# Minibinder variants against a MazG catalytic core domain

The target is a bacterial protein annotated as containing a putative catalytic core domain of the NTP pyrophosphohydrolase MazG.

Target sequence: MNFLEYSKIINETAVYPKSYGPAYTVLGLVEESWELQESIPKMDKNHSLKETGDVLWYLTATMFEYDLDLEHYNSLINLFNDGSYFTSYSDIENLSDSLVASINKVTSMTKKYIRDGNINKHLLNMYMEQILIDLCSICDRLNSDIYECMKINYDKLIKRRETNTIHGSGDNREEQVA

Starting binder sequence: MTVEEIYEKFLEVIKNYDGMEFEDFLERMYELPLMIFEVMKENKKKTGKVDEKALAYRQEMTQTMFQVVDEKEEEE

The two are predicted to dock like this:
Amino acid sequence: MNFLEYSKIINETAVYPKSYGPAYTVLGLVEESWELQESIPKMDKNHSLKETGDVLWYLTATMFEYDLDLEHYNSLINLFNDGSYFTSYSDIENLSDSLVASINKVTSMTKKYIRDGNINKHLLNMYMEQILIDLCSICDRLNSDIYECMKINYDKLIKRRETNTIHGSGDNREEQVA
Amino acid sequence: MTVEEIYEKFLEVIKNYDGMEFEDFLERMYELPLMIFEVMKENKKKTGKVDEKALAYRQEMTQTMFQVVDEKEEEE
């Protein structure tokens, strides 16, 4: 599954209060990046890959909320999927610190966007790109890649939809958003 | 255009940014790392590998850009 296929599925299946716009998706980025960071000392590859996939989900939803160029981000993923070069000098803890710092910048820009109605998309893209590169690098440190993270997250979403279909609409939970 | 030539253009923008509108600065600062990505894509197509030199230049450019943005925001 490439990122364009993944992003289309996210856009078609996401269930969240879309009227809050990027405020909701950026809060998800903050929450899931902390959960990823918390998972790293536990040295559980599969848990950390699941949390990385949850961050990617909210990053993707944020790209949609800001109408960013998904073709551009797909080309970056294709470029950086061979992660041996990404941050050969940085350990996974430093990568997660970089990730959280970049998400905080997007959060600050989103707060100002909600307040003032304006955002500089060049600067936004610079921070969003750094978040994506850090996710790719974290996957590499986990001896995996971002495509495996997409697959894990996709399988999680599909299983939840199948469960909700079996049990009816009353079981349609927030899990479809991450 | 080579990674070194792109980096030299970046240094010119950094040297002269006080005379630029902040929006114009941000546009230039976004364009130059994009040109690095294009070089990296071409080199990966030819060699099958990510160009470490291009990556290092992009990382240095990005860190410098974020520092300048942070300094501008502190002045406000």

Every structure and binding effect described here is a prediction model's estimate, presumably a reasonable one, and none has been measured.

## The region around target N120, H122 and M126

The first variant of the starting design, which serves as the initial reference, is E23G/E27R. Binder E23 only grazes target N120, and E27 rests against target H122. Predicted binding is essentially unchanged, and the reference stays. G23 remains marginal and R27 keeps the H122 contact despite the reversed charge, suggesting that neither acidic side chain is essential.

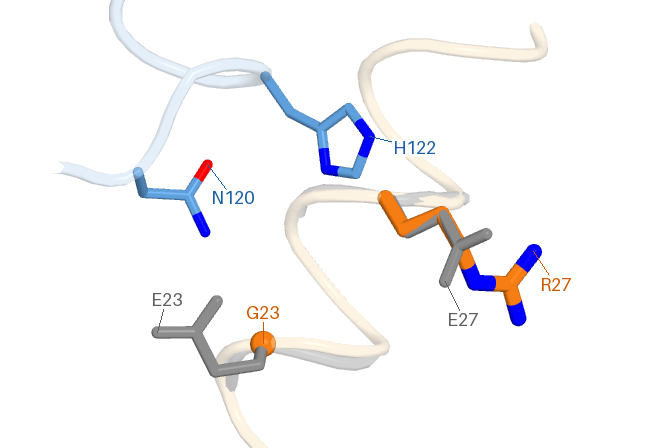
E27R and E23G near target N120 and H122, with old side chains in gray, new ones in orange and target residues in blue. Dashes in these pictures mark polar contacts in a single prediction; the text follows the consensus of the predictions, so the two can differ.

E23T/E52Y replaces two peripheral glutamates, which brush target N120 and Y85, respectively. This variant underperforms in silico and is dropped. Neither new side chain finds a lasting partner. Binder Y30 loses its packing against target E129, and F37 against target F80, which may cost more than added contacts from binder V50 and Q59 return.

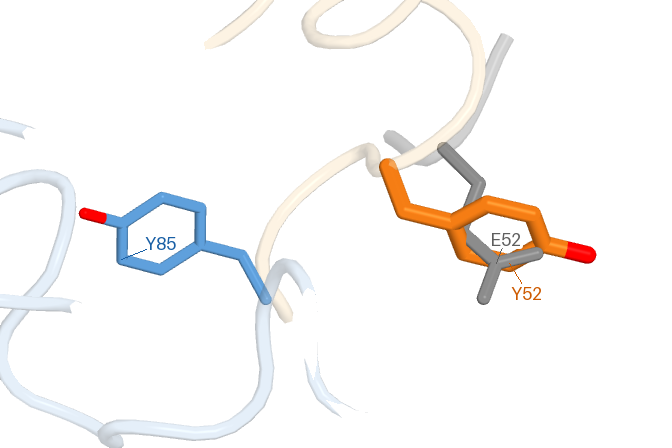
E52Y beside target Y85.

In E23D/M65F, the glutamate near target N120 is shortened, and a methionine lying against target M126 becomes aromatic. The pair is predicted to boost binding and becomes the reference. D23 hydrogen-bonds to N120, while F65 covers target L123 as well as M126. A well-placed carboxylate and a broader nonpolar surface could both help, but their contributions are not separated.

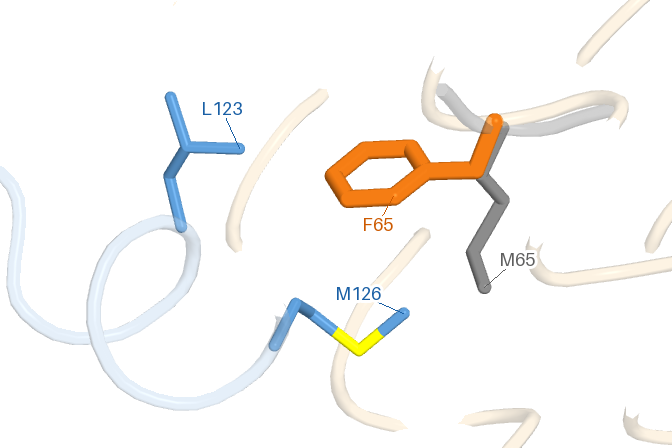
M65F with target L123 and M126.

## From target E129 to the L79/F80 patch

P33I/L34Q/V50I alters a proline touching target M126, a leucine skimming target H72, and a loop valine contacting target L79 and Y85. It outperforms the reference in silico, and all three replacements are carried forward. I33 keeps the M126 contact, Q34 hydrogen-bonds to target E129, and I50 lies against target L79 and F80. Binder R58 trades its E129 salt bridge for a hydrogen bond to target Q130. Removing a proline from helix 2, adding a polar partner for E129 and enlarging the loop side chain are all plausible contributors.

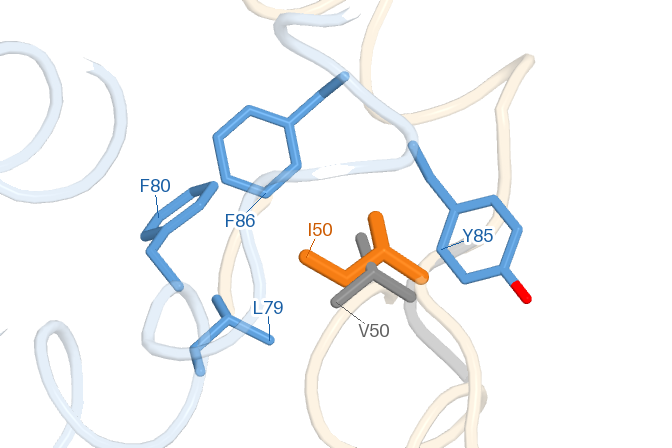
V50I with target L79, F80, Y85 and F86.

Next comes L11K/K44Q. Binder L11 lies away from the interface, whereas K44 leans on target L79 and hydrogen-bonds to the backbone of N78 and L79. The variant is predicted to bind about as well as the reference, which is retained. K11 makes no lasting contact, and Q44 keeps only the L79 packing, so the backbone hydrogen bonds appear dispensable. Binder F37 shifts from target I133 toward H72, S75 and L79, while K41 lets go of target S75.

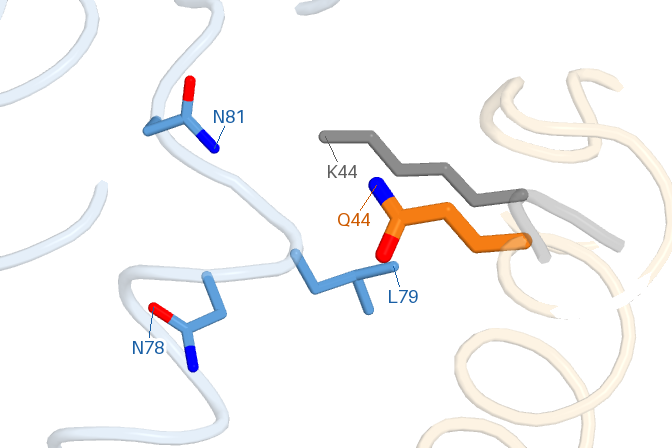
K44Q near target N78, L79 and N81.

K44N/L55Y/F66M changes the same lysine, along with a leucine touching target F86 and a phenylalanine spanning target M126 and Y127. The result is a poorer predicted binder and is set aside. N44 retains only the L79 contact, Y55 moves to target F80, and M66 keeps the old partners. Because K44Q lost the same hydrogen bonds without penalty, the cause may lie in the shorter asparagine or the helix 3 replacements.

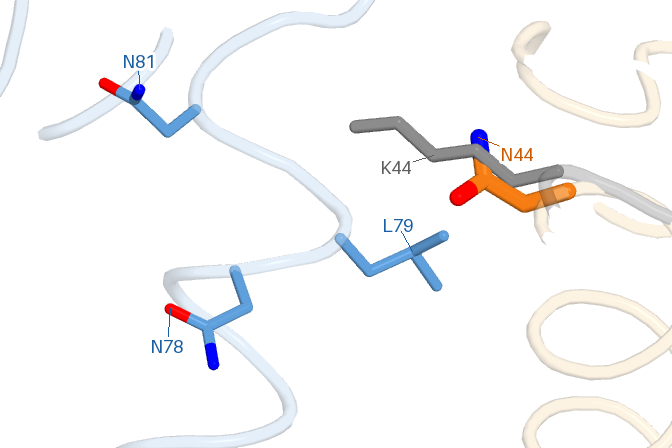
K44N near target N78, L79 and N81.

## Helices 2 and 3 across the target face

Y30N/K41Q/F65H involves three well-engaged binder residues. Y30 lies across target H122, N125, M126 and E129 and hydrogen-bonds to E129; K41 touches target S75 and L79 and hydrogen-bonds to S75; F65 covers target L123 and M126. Predicted binding is weaker, and the reference stands. N30 reaches only H122, with a hydrogen bond, Q41 only L79, and H65 only M126. Binder T62 also leaves M126, so thinner nonpolar coverage around L123 and M126 is a possible cause.

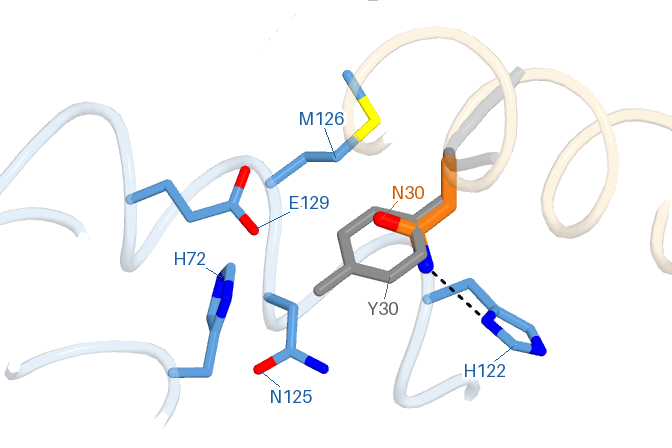
Y30N with target H72, H122, N125, M126 and E129.

Binder F37 sits against target L76, F80 and I133, and M40 against L79 and F80. Replacing them in F37N/M40I makes no appreciable difference in silico, and the variant is not adopted. N37 touches L76 and L79, and I40 turns to target F86. New interactions elsewhere may offset the missing ring: binder Y30 hydrogen-bonds to target H72, and binder E73 forms a salt bridge with target K105.

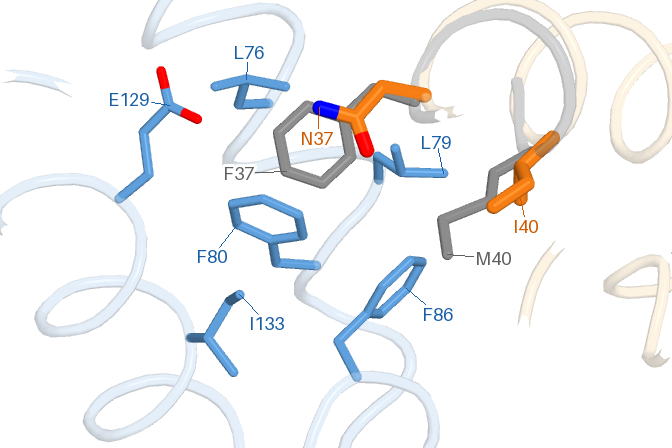
F37N and M40I among target L76, L79, F80, F86, E129 and I133.

Y30N/R58Y/T62R again removes the tyrosine, now with the arginine bonded to target Q130 and a threonine touching target M126. This combination is level with the reference in silico and does not displace it. N30 contacts only target H122, and Y58 lies against target F80 and Y85. R62 touches Y85 and M126, forms a salt bridge with E129, and hydrogen-bonds to Q130 and the M126 backbone. The long arginine may be taking over ground that Y30 and R58 vacate.

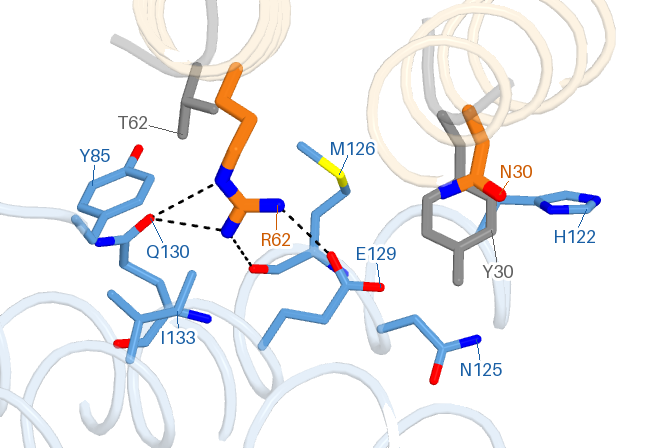
Y30N and T62R with target Y85, H122, N125, M126, E129, Q130 and I133.

In L55F/E73L, the outgoing leucine contacts target F86, and the glutamate is loosely near target K112 and L123. Predicted binding holds steady, so the reference is kept. F55 reaches target F80, Y85, Y89 and I133, and binder Q59 gains a hydrogen bond to Y89, while L73 stays peripheral. The ring appears to fit this aromatic patch, but the contacts do not explain the absence of a gain.

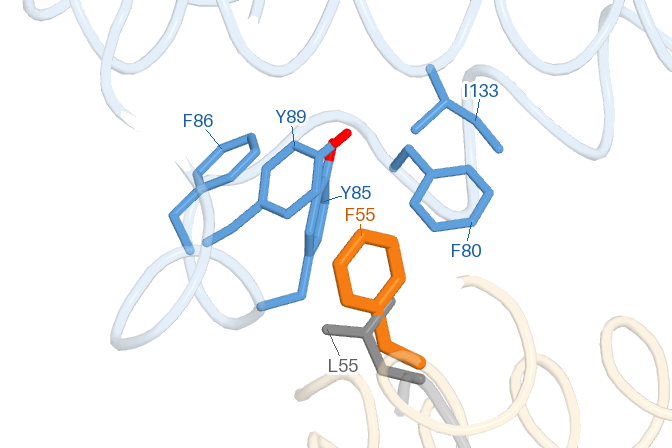
L55F among target F80, Y85, F86, Y89 and I133.

E27L/Y30Q/F66I replaces the glutamate on target H122, the tyrosine stretching from H122 to E129, and the phenylalanine on target M126 and Y127. It is predicted to diminish binding and is not kept. L27 and Q30 both touch H122, with Q30 adding a hydrogen bond, and I66 touches only Y127. Positions 30 and 66 thus leave M126 together, a plausible cause although no replacement is isolated.

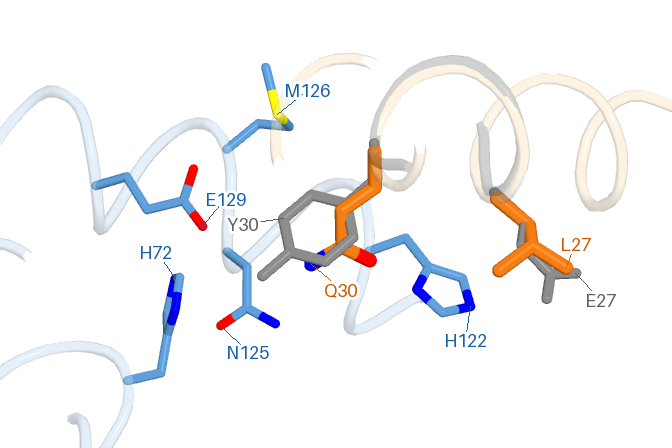
Y30Q and E27L with target H72, H122, N125, M126 and E129.

The neighboring replacements M40W/K41M affect the methionine on target L79 and F80 and the lysine on target S75 and L79. The variant is predicted to bind more weakly, leaving the reference in place. W40 keeps both partners, whereas M41 retains only L79. Binder K44 loses its hydrogen bonds to the target backbone, and F37 leaves target I133. Similar losses were tolerated with K44Q, so the bulk of tryptophan may matter, though the contacts do not establish this.

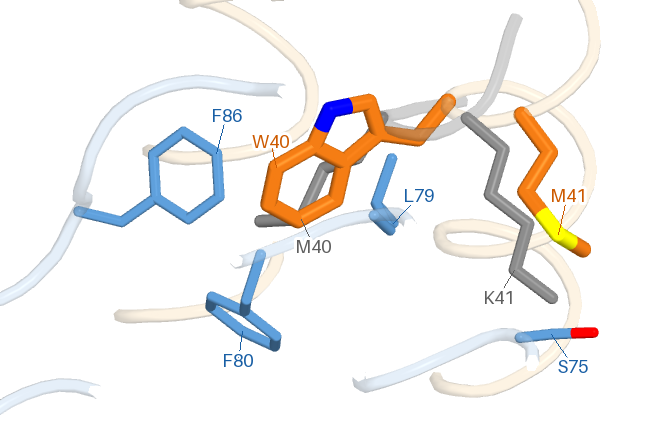
M40W and K41M with target S75, L79, F80 and F86.

Y30D/D70E puts an acid in place of the tyrosine bonded to target E129 and lengthens the aspartate paired with target K105. In silico, it performs much like the reference, which continues unchanged. D30 hydrogen-bonds to target H122 but brings a like charge close to E129. E70 preserves the salt bridge and adds packing against K105, possibly compensating. The tyrosine is evidently not indispensable in the model.

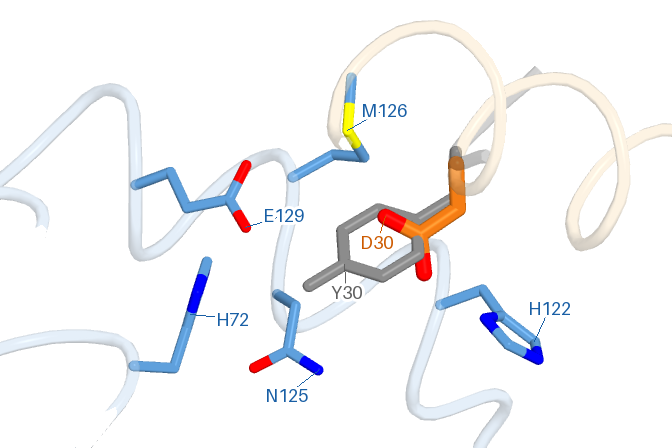
Y30D with target H72, H122, N125, M126 and E129.

## Target S75 to F86 and the neighboring helix

Y7F/K44Y/F66L changes a tyrosine outside the interface, the lysine bonded to the backbone of target N78 and L79, and the phenylalanine on target M126 and Y127. The effect on predicted binding is neutral, and nothing is carried forward. F7 stays clear of the target, Y44 touches L79, and L66 touches only Y127. Position 66 can apparently give up M126 while binder Y30 and F65 remain to cover it.

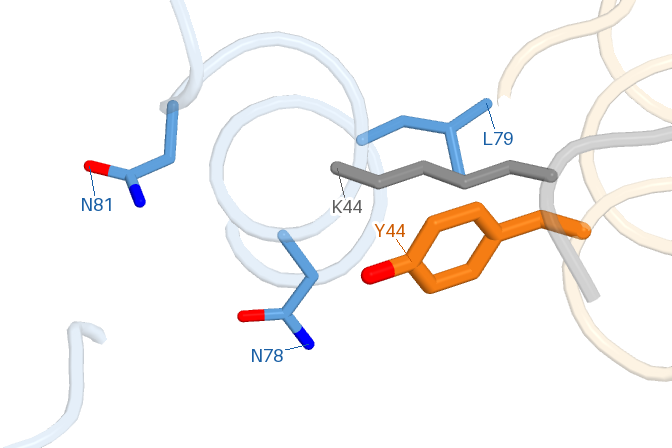
K44Y near target N78, L79 and N81.

In M40L/K41R/L55D, the original residues contact target L79 and F80, S75 and L79, and F86, respectively. The variant is neither a better nor a poorer predicted binder, so the reference stays. L40 holds L79, R41 preserves the S75 hydrogen bond, and D55 scarcely reaches F80. Binder R58 moves from target Q130 onto F80, perhaps covering for the lost nonpolar contacts. Tolerance of aspartate suggests that position 55 contributes little.

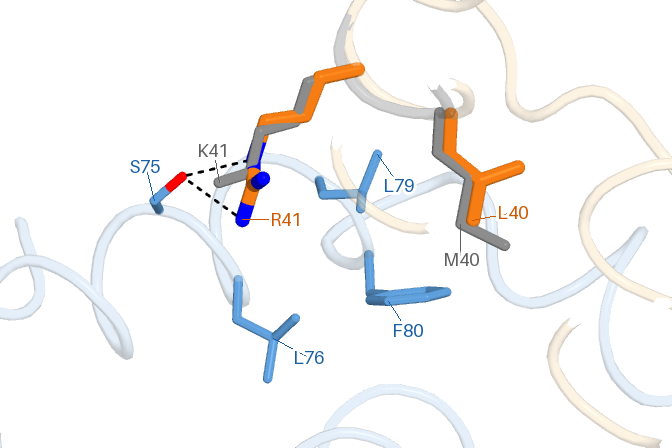
K41R and M40L with target S75, L76, L79 and F80.

F37D/K41R replaces the ring on target L76, F80 and I133 and the lysine bonded to target S75. The model predicts comparable binding, and the reference is retained. D37 touches target L79 and sits near the like-charged E129, while R41 makes only glancing contacts. Binder R58 regains its salt bridge with E129 and Y30 hydrogen-bonds to target H72, which may balance the repulsion and lost packing.

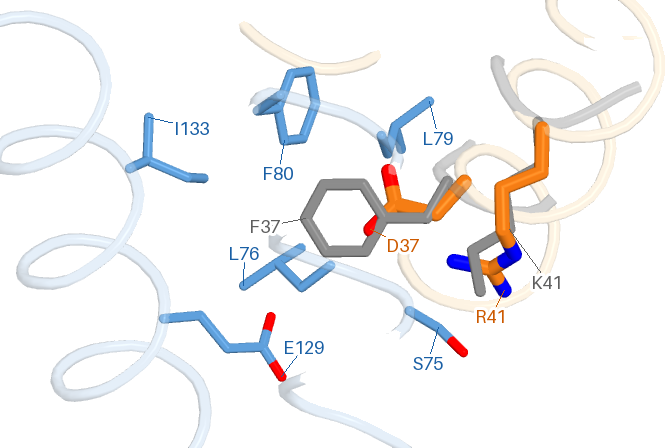
F37D and K41R with target S75, L76, L79, F80, E129 and I133.

Y30Q/Q34T/R58T exchanges the binder residues that hydrogen-bond to target E129 (Y30 and Q34) and Q130 (R58). Predicted binding shows no clear change, and the variant is not taken up. T34 and T58 lie almost out of reach of the target, but Q30 hydrogen-bonds to H122 and this time also touches N125 and M126. That coverage, with a new hydrogen bond from binder Q59 to the backbone of target Y85, may make up for the losses.

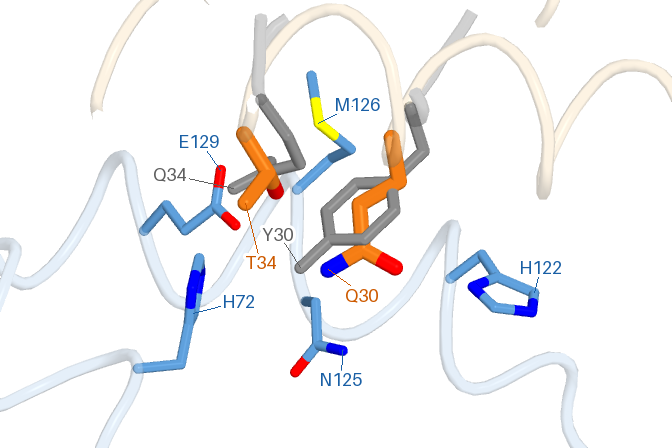
Y30Q and Q34T with target H72, H122, N125, M126 and E129.

F37S/L55V shrinks the side chains that contact target L76, F80 and I133 and target F86, respectively. It matches the reference in silico without replacing it. S37 only skims L76 and L79, V55 meets target Y85, and binder M40 moves from F80 to F86. As in the other variants at position 37, binder Y30 gains a hydrogen bond to target H72, suggesting that the interface can resettle when the ring is removed.

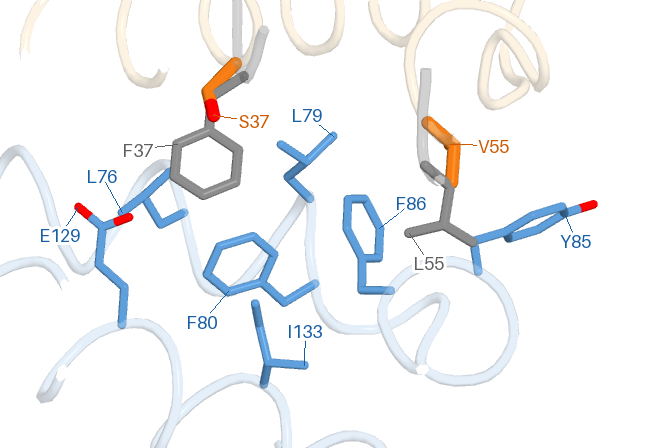
F37S and L55V among target L76, L79, F80, Y85, F86, E129 and I133.

## What the predictions favor

The best design overall carries E23D/P33I/L34Q/V50I/M65F. It is a far better predicted binder than the starting design, and its interface is modelled with confidence.

Final binder sequence: MTVEEIYEKFLEVIKNYDGMEFDDFLERMYELIQMIFEVMKENKKKTGKIDEKALAYRQEMTQTFFQVVDEKEEEE

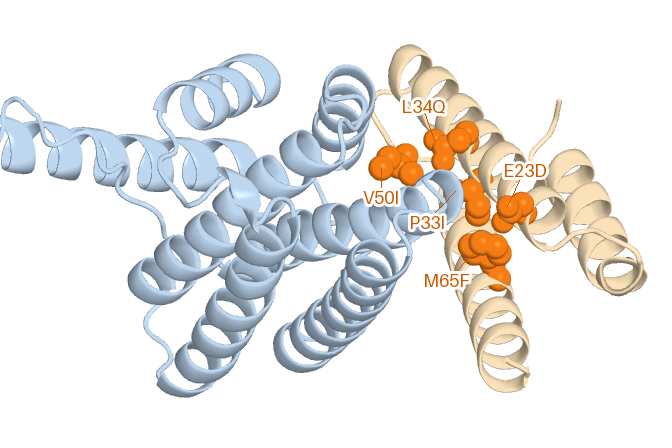
The final complex, with the target in pale blue, the binder in pale orange and side chains that differ from the start as orange spheres.

The predictions favor nonpolar coverage of target L123, M126 and Y127, supplied by binder L26, Y30, I33, F65, F66 and V69. Phenylalanine at 65 and isoleucine at 33 both belong to improved variants, although neither was tested alone. Binder Y30 and F66 can each be exchanged in some combinations, but variants that replace Y30 together with F65 or F66 underperform in silico.

At the second nonpolar patch, target L79 and F80, the favored design has isoleucine at binder position 50 and methionine at 40. Leucine or isoleucine at 40 is tolerated. Positions 37 and 55 are permissive despite their hydrophobic surroundings, accepting even aspartate. Position 41 fares best with lysine or arginine, though only combined replacements support this.

Around these patches, the favored polar pairings are binder D23 with target N120, Q34 with E129, and an acid at 70 with K105. The hydrogen bonds from binder Q34, K44 and R58 can be lost without a net predicted penalty in some variants, and extra contacts alone do not guarantee a gain. The predictions argue against the combinations E23T/E52Y, K44N/L55Y/F66M and M40W/K41M, and against removing two of the aromatic side chains around target M126 at once.